# Shaping a nanobody for the ribonuclease P protein

How can a binder hold a surface where oily side chains lie among arginines? Nonpolar groups gain from being buried, while charged groups need water or a polar partner. This is the problem posed by the ribonuclease P protein component of Halorhodospira halochloris. All structures here are modelled, and outcomes reflect computed assessments of the interface, not measured affinities.

Target sequence: MIARTPGKQGFPREARLLRRASYDQLLRNPEYVARVGGLRALVRENHRGHPRLGIMAPKRHLRRAVDRSRVKRLLRESFRTSVPADLGVDVVVGVTRDINSQSNKAVFRQLRQIWQRIQDRSCRSS

Starting nanobody: QVQLQESGGGLVQAGGSLRLSCTASGRTFDLLAMGWFRQAPGKDREFVAAIEFFLGGTDNAGSVKGRFTISRDNAKNTVYLQMNSLKPEDTAVYYCAAARGVFLRSVSDADYWGQGTQVTVSS

Co-folded model of the target and the binder:
């Protein structure tokens, strides 16, 4: 997937978890893990004052490219609309099984539960 | 300190199949990916396939896509490379690699290497 210049309208570059080292640190040492349905989120506090999202949607769980694109789009949109812009967390969301049969609404509900759990944890520790 | 032990190499006729195994031992708790690279005579070591340990996602080089399958034992210290429809061009020393990062695609991504196992595909 070719990264677009996201600007102010969408999923900006600074909201993306782009660096390999950041992924690796988070995957080895998550501070919090949330599981809802076929989605698993690993979370660490960052020192950036804004949230960052990484997405892992492997072919073994979402076979077709269109399926992976759909799920990634839902994840990015939910993240943009539901996670506070000043919440300093890095989040990797992984797809743990085939969720293709779920409606967009069902996936959004599961994501909102994940974001709420992350906010509740971060607010308590902040 | 991680040690990687390959097995399963050998001589096979074109069109045949082989299954390579790699077992990791030592301080394996930090590993996030394992995979296979290969080196043909006179050529650079090149990526073949990898599996990451978070979701079990796999990545294959274009030249082996559809023919080779990487998988991981549920015991989590062993990965396999099932090689089908082998061609003489697949002849190489195959090296197991392991990484402390989840992205394993280039030689510089690997933190640990096995000693290699020879695969020879005759016409």
């Amino acid at each position: 997937m070719i990264a677009r210049t996201p600007g102010k309208q969408g999923f900006p570059r600074e909201a993306r978890l782009l660096r390999r080292a950041s992924y690796d640190q988070l995957l080895r040492n998550p501070e919090y893990v949330a599981r809802v349905g076929g989605l698993r989120a690993l979370v660490r506090e960052n020192h950036r004052g804004h949230p960052r999202l990484g997405i892992m949607a492997p072919k073994r769980h979402l076979r077709r490219a269109v399926d992976r694109s759909r799920v990634k789009r839902l994840l990015r949109e939910s993240f943009r609309t539901s996670v506070p812009a000043d919440l300093g967390v890095d989040v990797v969301v992984g797809v743990t099984r085939d969720i293709n049969s779920q409606s967009n609404k069902a996936v959004f509900r599961q994501l909102r539960q994940i974001w709420q759990r992350i906010q509740d944890r971060s607010c308590r520790s902040s | 300190q991680v040690q990687l032990q390959e097995s399963g190499g050998g001589l096979v006729q074109a069109g045949g199949s082989l299954r390579l195994s790699c077992t990791a031992s030592g301080r394996t708790f930090d590993l996030l990916a394992m995979g296979w690279f290969r080196q043909a005579p006179g050529k650079d070591r090149e990526f073949v396939a990898a599996i990451e340990f978070f979701l079990g996602g796999t990545d294959n080089a274009g030249s082996v896509k559809g023919r080779f399958t990487i998988s991981r034992d549920n015991a989590k210290n062993t990965v396999y490379l099932q090689m089908n429809s082998l061609k003489p061009e697949d002849t190489a020393v195959y090296y197991c690699a392991a990484a402390r990062g989840v992205f394993l695609r280039s030689v510089s991504d690997a933190d640990y290497w096995g000693q290699g196992t020879q695969v020879t595909v005759s016409s």

Numbering runs sequentially along each chain, without an antibody scheme. Each round makes replacements in the template, the best design so far. Initially, binder L32 (CDR1) and V102 and F103 (CDR3) meet the target region from R20 to R28, while F54 and L55 (CDR2) lie against target M56 and G94.

## Round 1: G57->P and F103->G

What follows from stiffening CDR2 and removing a CDR3 ring?

Prediction: The variant ranks far worse. Binder G57 only grazes the target, but F103 rests against target R20 and Y23. Lost packing or altered loop flexibility could be responsible, as the variant cannot be placed reliably.

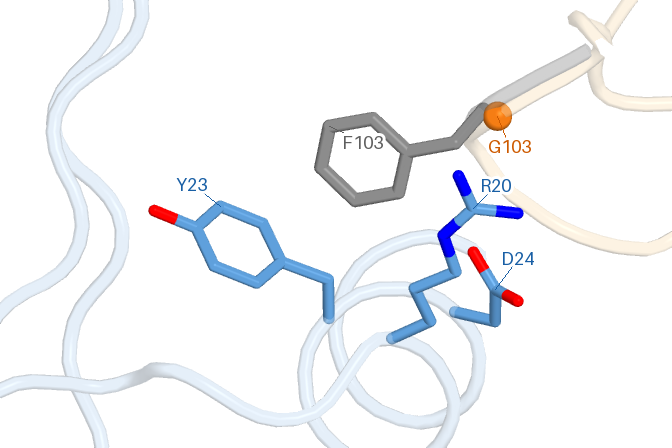
F103->G on the template's pose near target R20, Y23 and D24, with the old side chain gray, the new orange and target residues blue. Dashes in these pictures mark polar contacts in a single prediction; some don't hold up in repeat predictions, and the text doesn't count them.

## Round 2: V102->T

Can a hydroxyl stand in for a methyl group?

Prediction: Computed binding goes down. Binder V102 touches target L27, and its backbone hydrogen-bonds to D24. Threonine gives no dependable pose; its similar shape suggests that polarity beside the leucine is the cost.

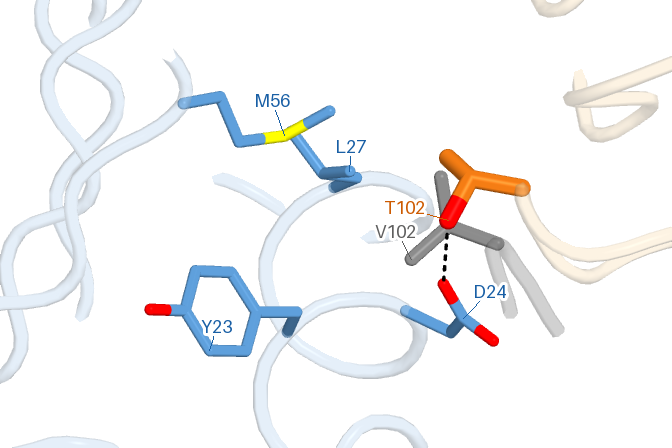
V102->T near target Y23, D24, L27 and M56.

## Round 3: L32->N and V102->Y

How do an amide in CDR1 and a phenol in CDR3 fare?

Prediction: The pair is computed to be unfavorable. Both original side chains contact target L27, and binder L32 also meets D24 and R28. Added polarity or bulk may disturb this cluster, though the new pose is uncertain.

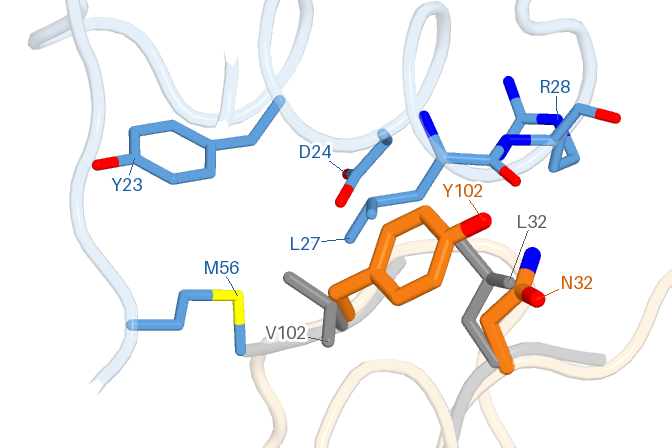
L32->N and V102->Y on the template's pose near target D24, L27 and R28.

## Round 4: L32->V and G101->K

What if CDR1 takes a shorter side chain and CDR3 gains a positive charge?

Prediction: Computed binding falls sharply, and no trustworthy pose emerges. Valine may not reach the helix that binder L32 contacts. Lysine replaces a glycine skimming target D24 and R28, where it could face crowding or repulsion from the arginine.

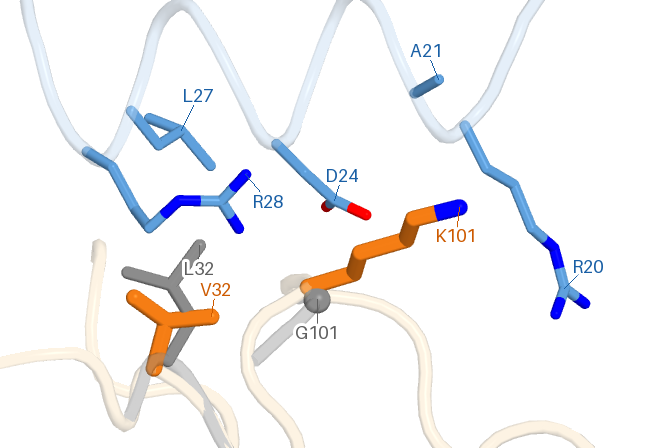
L32->V and G101->K on the template's pose near target D24, L27 and R28.

## Round 5: L55->I

Does moving a branch point in CDR2 matter?

Prediction: This design ranks better and becomes the template. Isoleucine keeps leucine's packing on target M56, P58 and G94, and its backbone now bonds to R60 as well as H61.

The pose also shifts. Binder L32 trades target L27 and R28 for P30, and binder R100 loses its backbone bond to R28. The backbones of binder F53 and V102 gain bonds to target R40 and L27, respectively. The benefit may come from this broader reseating.

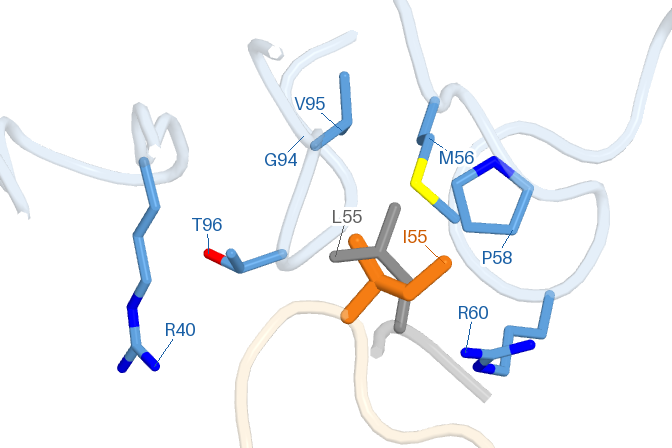
L55->I near target M56, P58, R60 and G94.

## Round 6: F54->Y and G56->N

What do two added polar groups do in CDR2?

Prediction: They are computed to be strongly unfavorable. Binder F54 occupies a largely nonpolar pocket formed by target L27, R40, L42, M56 and V92 through G94, whereas G56 just brushes R60. Burying a hydroxyl could be costly, but no reliable pose confirms this.

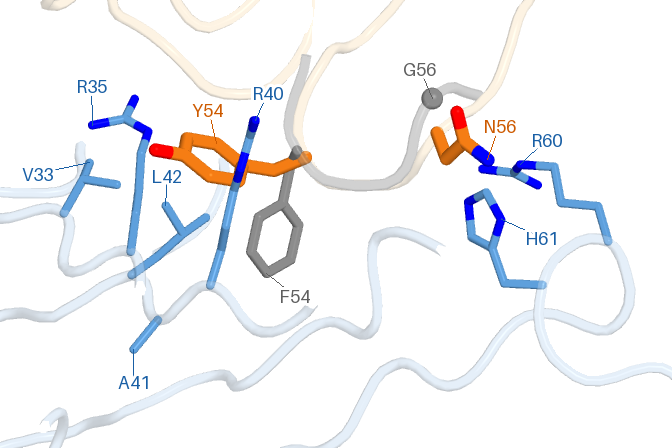
F54->Y and G56->N on the template's pose near target R40, L42 and R60.

## Round 7: G56->S and F103->W

How does a small hydroxyl in CDR2 combine with a larger CDR3 ring?

Prediction: The combination ranks worse. Binder S56, like glycine, scarcely meets target R60. F103 in this template packs against target D24, L27 and R28, but tryptophan retains only R28, suggesting a poorer fit along the helix.

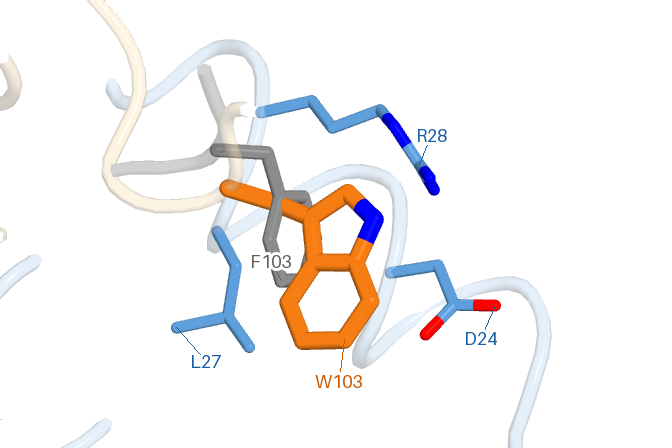
F103->W near target D24, L27 and R28.

## Round 8: I55->Y and F103->R

What happens when two nonpolar contacts become a phenol and a cation?

Prediction: Computed binding drops steeply, leaving the pose unresolved. Tyrosine may be too large for binder I55's place against target M56, P58 and G94. Arginine would bring positive charge near target R28. Either could account for the decline.

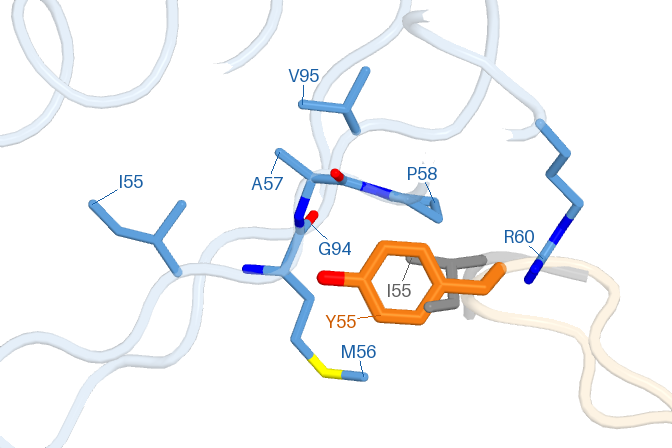
I55->Y on the template's pose near target M56, P58 and G94.

## Round 9: F29->Y and G56->S

What comes of adding a hydroxyl to both CDR1 and CDR2?

Prediction: Computed binding goes up, and both replacements enter the template. Binder F29 has little contact with target R35. Y29 packs on V33 and R35, bonds through its hydroxyl to the V33 backbone, and through its own backbone to R35.

Binder S56 now bonds to both the side chain and backbone of target T96, unlike in round 7, while binder F53 loses its bond to R40. Both hydroxyls find partners, so neither earns sole credit.

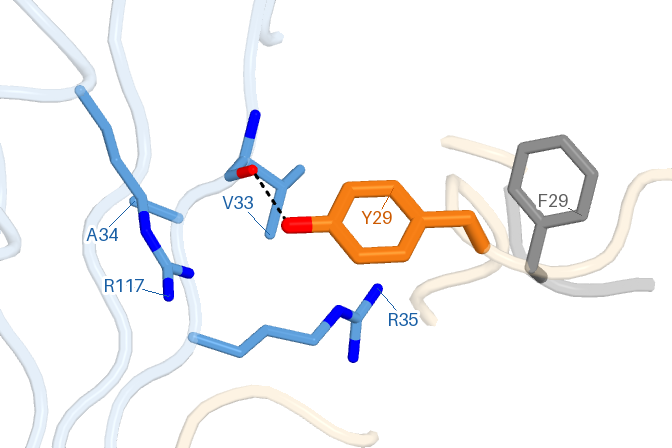
F29->Y near target V33, A34 and R35.

## Round 10: F53->D and G57->S

How does CDR2 respond to a carboxylate and another serine?

Prediction: The pair is computed to be favorable and is carried forward. Binder F53 only skirts target R40 and T96, whereas D53 forms salt bridges with R35 and R40 and restores the backbone bond to R40. Binder Y29 stops packing on R35, and S57 remains marginal beside target R60. Charge pairing is the likelier explanation, although it is not isolated.

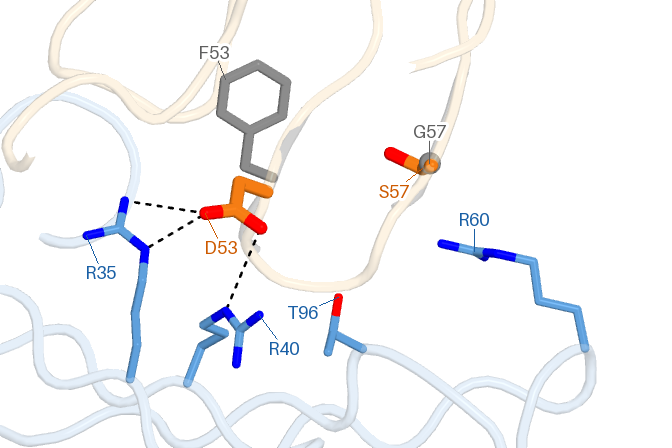
F53->D and G57->S near target R35, R40, R60 and T96.

## Round 11: Y29->F and D53->G

What is the effect of removing a hydroxyl and a carboxylate together?

Prediction: The design ranks far worse, with no convincing pose. It lacks the groups through which binder Y29 bonds to target V33 and binder D53 pairs with R35 and R40. Their separate contributions remain unknown.

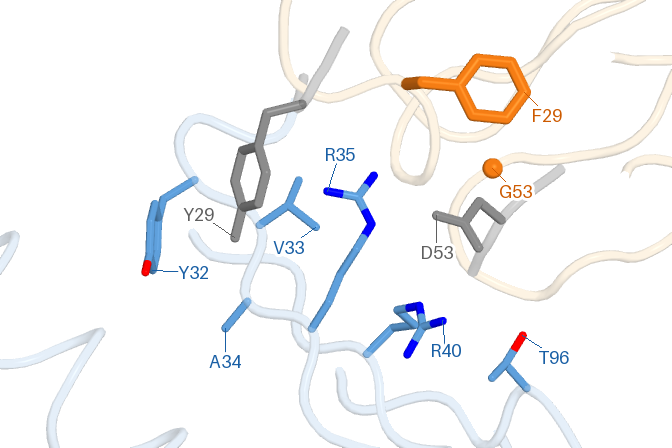
Y29->F and D53->G on the template's pose near target V33, R35 and R40.

## Round 12: Y29->F and F54->Y

Can a hydroxyl move from one ring to another?

Prediction: The exchange is computed to be highly unfavorable. Binder position 29 loses the group that bonds to target V33, while position 54 gains one with no obvious partner among target L27, L42 and V92. Without a settled pose, this explanation is tentative.

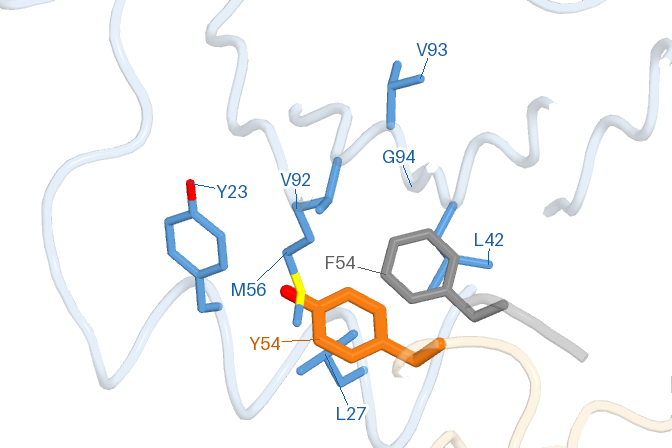
F54->Y on the template's pose near target L27, L42, M56 and V92.

## Round 13: G101->P and V102->I

How does a stiffer, bulkier CDR3 perform?

Prediction: It ranks much worse. Binder P101 still grazes target R28, but no longer L27 or P30. I102 keeps valine's packing on L27 yet loses the backbone-to-backbone bond. Binder L32 also leaves target P30, and D53 loses its backbone bond to R40, suggesting that the disturbance spreads across loops.

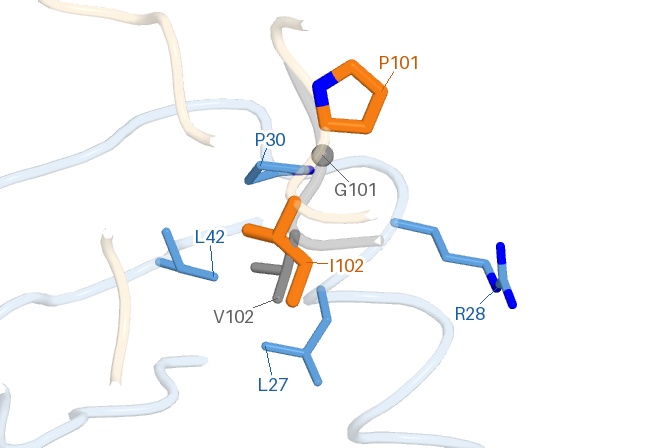
G101->P and V102->I near target L27, R28 and P30.

## Round 14: F54->N

Can a small amide take the ring's place in the pocket?

Prediction: Computed binding goes down markedly, and the variant has no secure placement. This single replacement shows the model's dependence on binder F54. Asparagine is probably too small and polar to cover target L27, L42, M56 and V92.

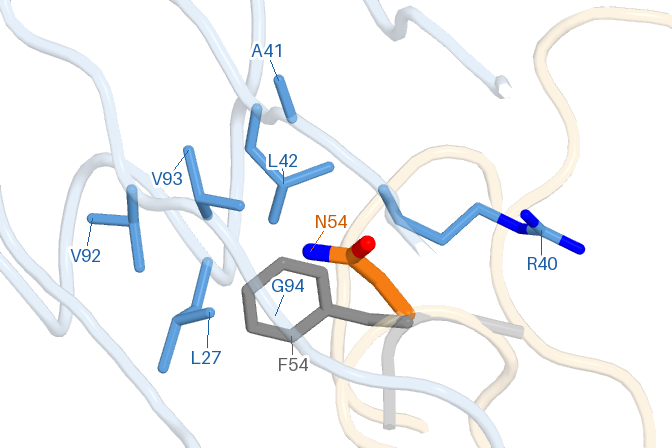
F54->N on the template's pose near target L27, L42 and V92.

## Round 15: F54->I and G101->Y

What about an aliphatic group in the pocket and a ring in CDR3?

Prediction: This variant ranks far below the template, with its pose in doubt. Isoleucine is nonpolar but may not fill the pocket as binder F54 does. Tyrosine could also crowd target L27, R28 and P30, which binder G101 only brushes.

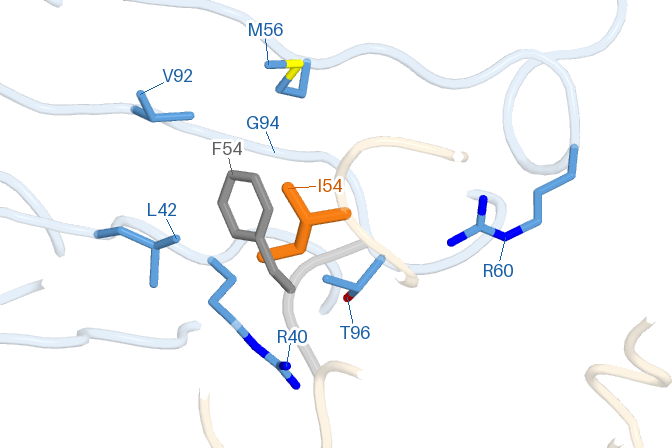
F54->I near target R40, L42, M56 and V92.

## Round 16: D53->L and S56->Y

How do two larger, uncharged side chains fare in CDR2?

Prediction: Computed binding declines greatly. Binder L53 keeps the backbone bond to target R40 but forfeits both salt bridges. Y56 exchanges serine's bonds to target T96 for one to R40, and binder Y29 regains packing on R35. These gains apparently cannot offset the losses.

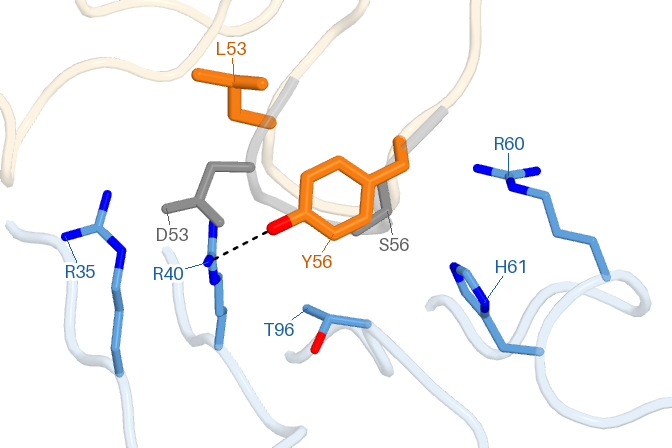
D53->L and S56->Y near target R35, R40 and T96.

## The resulting design

The best design is the template from round 10, carrying F29->Y, F53->D, L55->I, G56->S and G57->S. It ranks far better than the start, and its interface is predicted with confidence.

Final sequence: QVQLQESGGGLVQAGGSLRLSCTASGRTYDLLAMGWFRQAPGKDREFVAAIEDFISSTDNAGSVKGRFTISRDNAKNTVYLQMNSLKPEDTAVYYCAAARGVFLRSVSDADYWGQGTQVTVSS

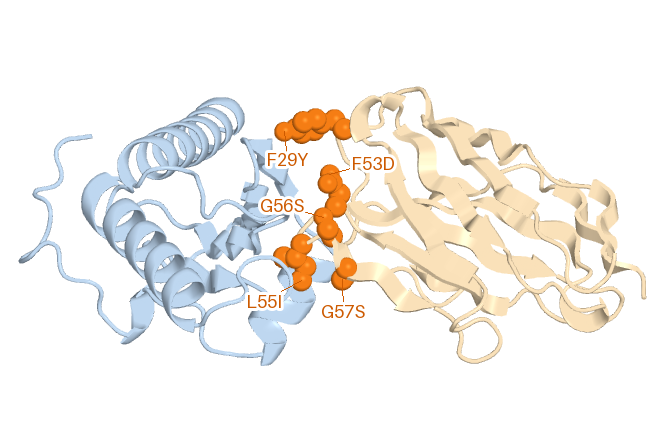
The final complex, with the target pale blue, the binder pale orange and side chains that differ from the start as orange spheres.

## What this target wants

The predictions favor a nonpolar core with well-placed polar partners around it. Binder F54 fills the pocket around target L27, L42, M56 and V92, and I55 covers M56, P58 and G94. Binder L32 packs on target P30, V33 and L42, while V102 and F103 supply a compact nonpolar group and a phenyl ring beside target L27.

Around this core, the favored design has a carboxylate at binder 53 for target R35 and R40, tyrosine at 29 for the V33 backbone, and serine at 56 for T96. Evidence for each comes from paired replacements, and S57 has no clear role.

The predictions argue against polar replacements at binder 54 and 102 and, less directly, against replacing G101, altering the F103 ring or giving up the salt bridges.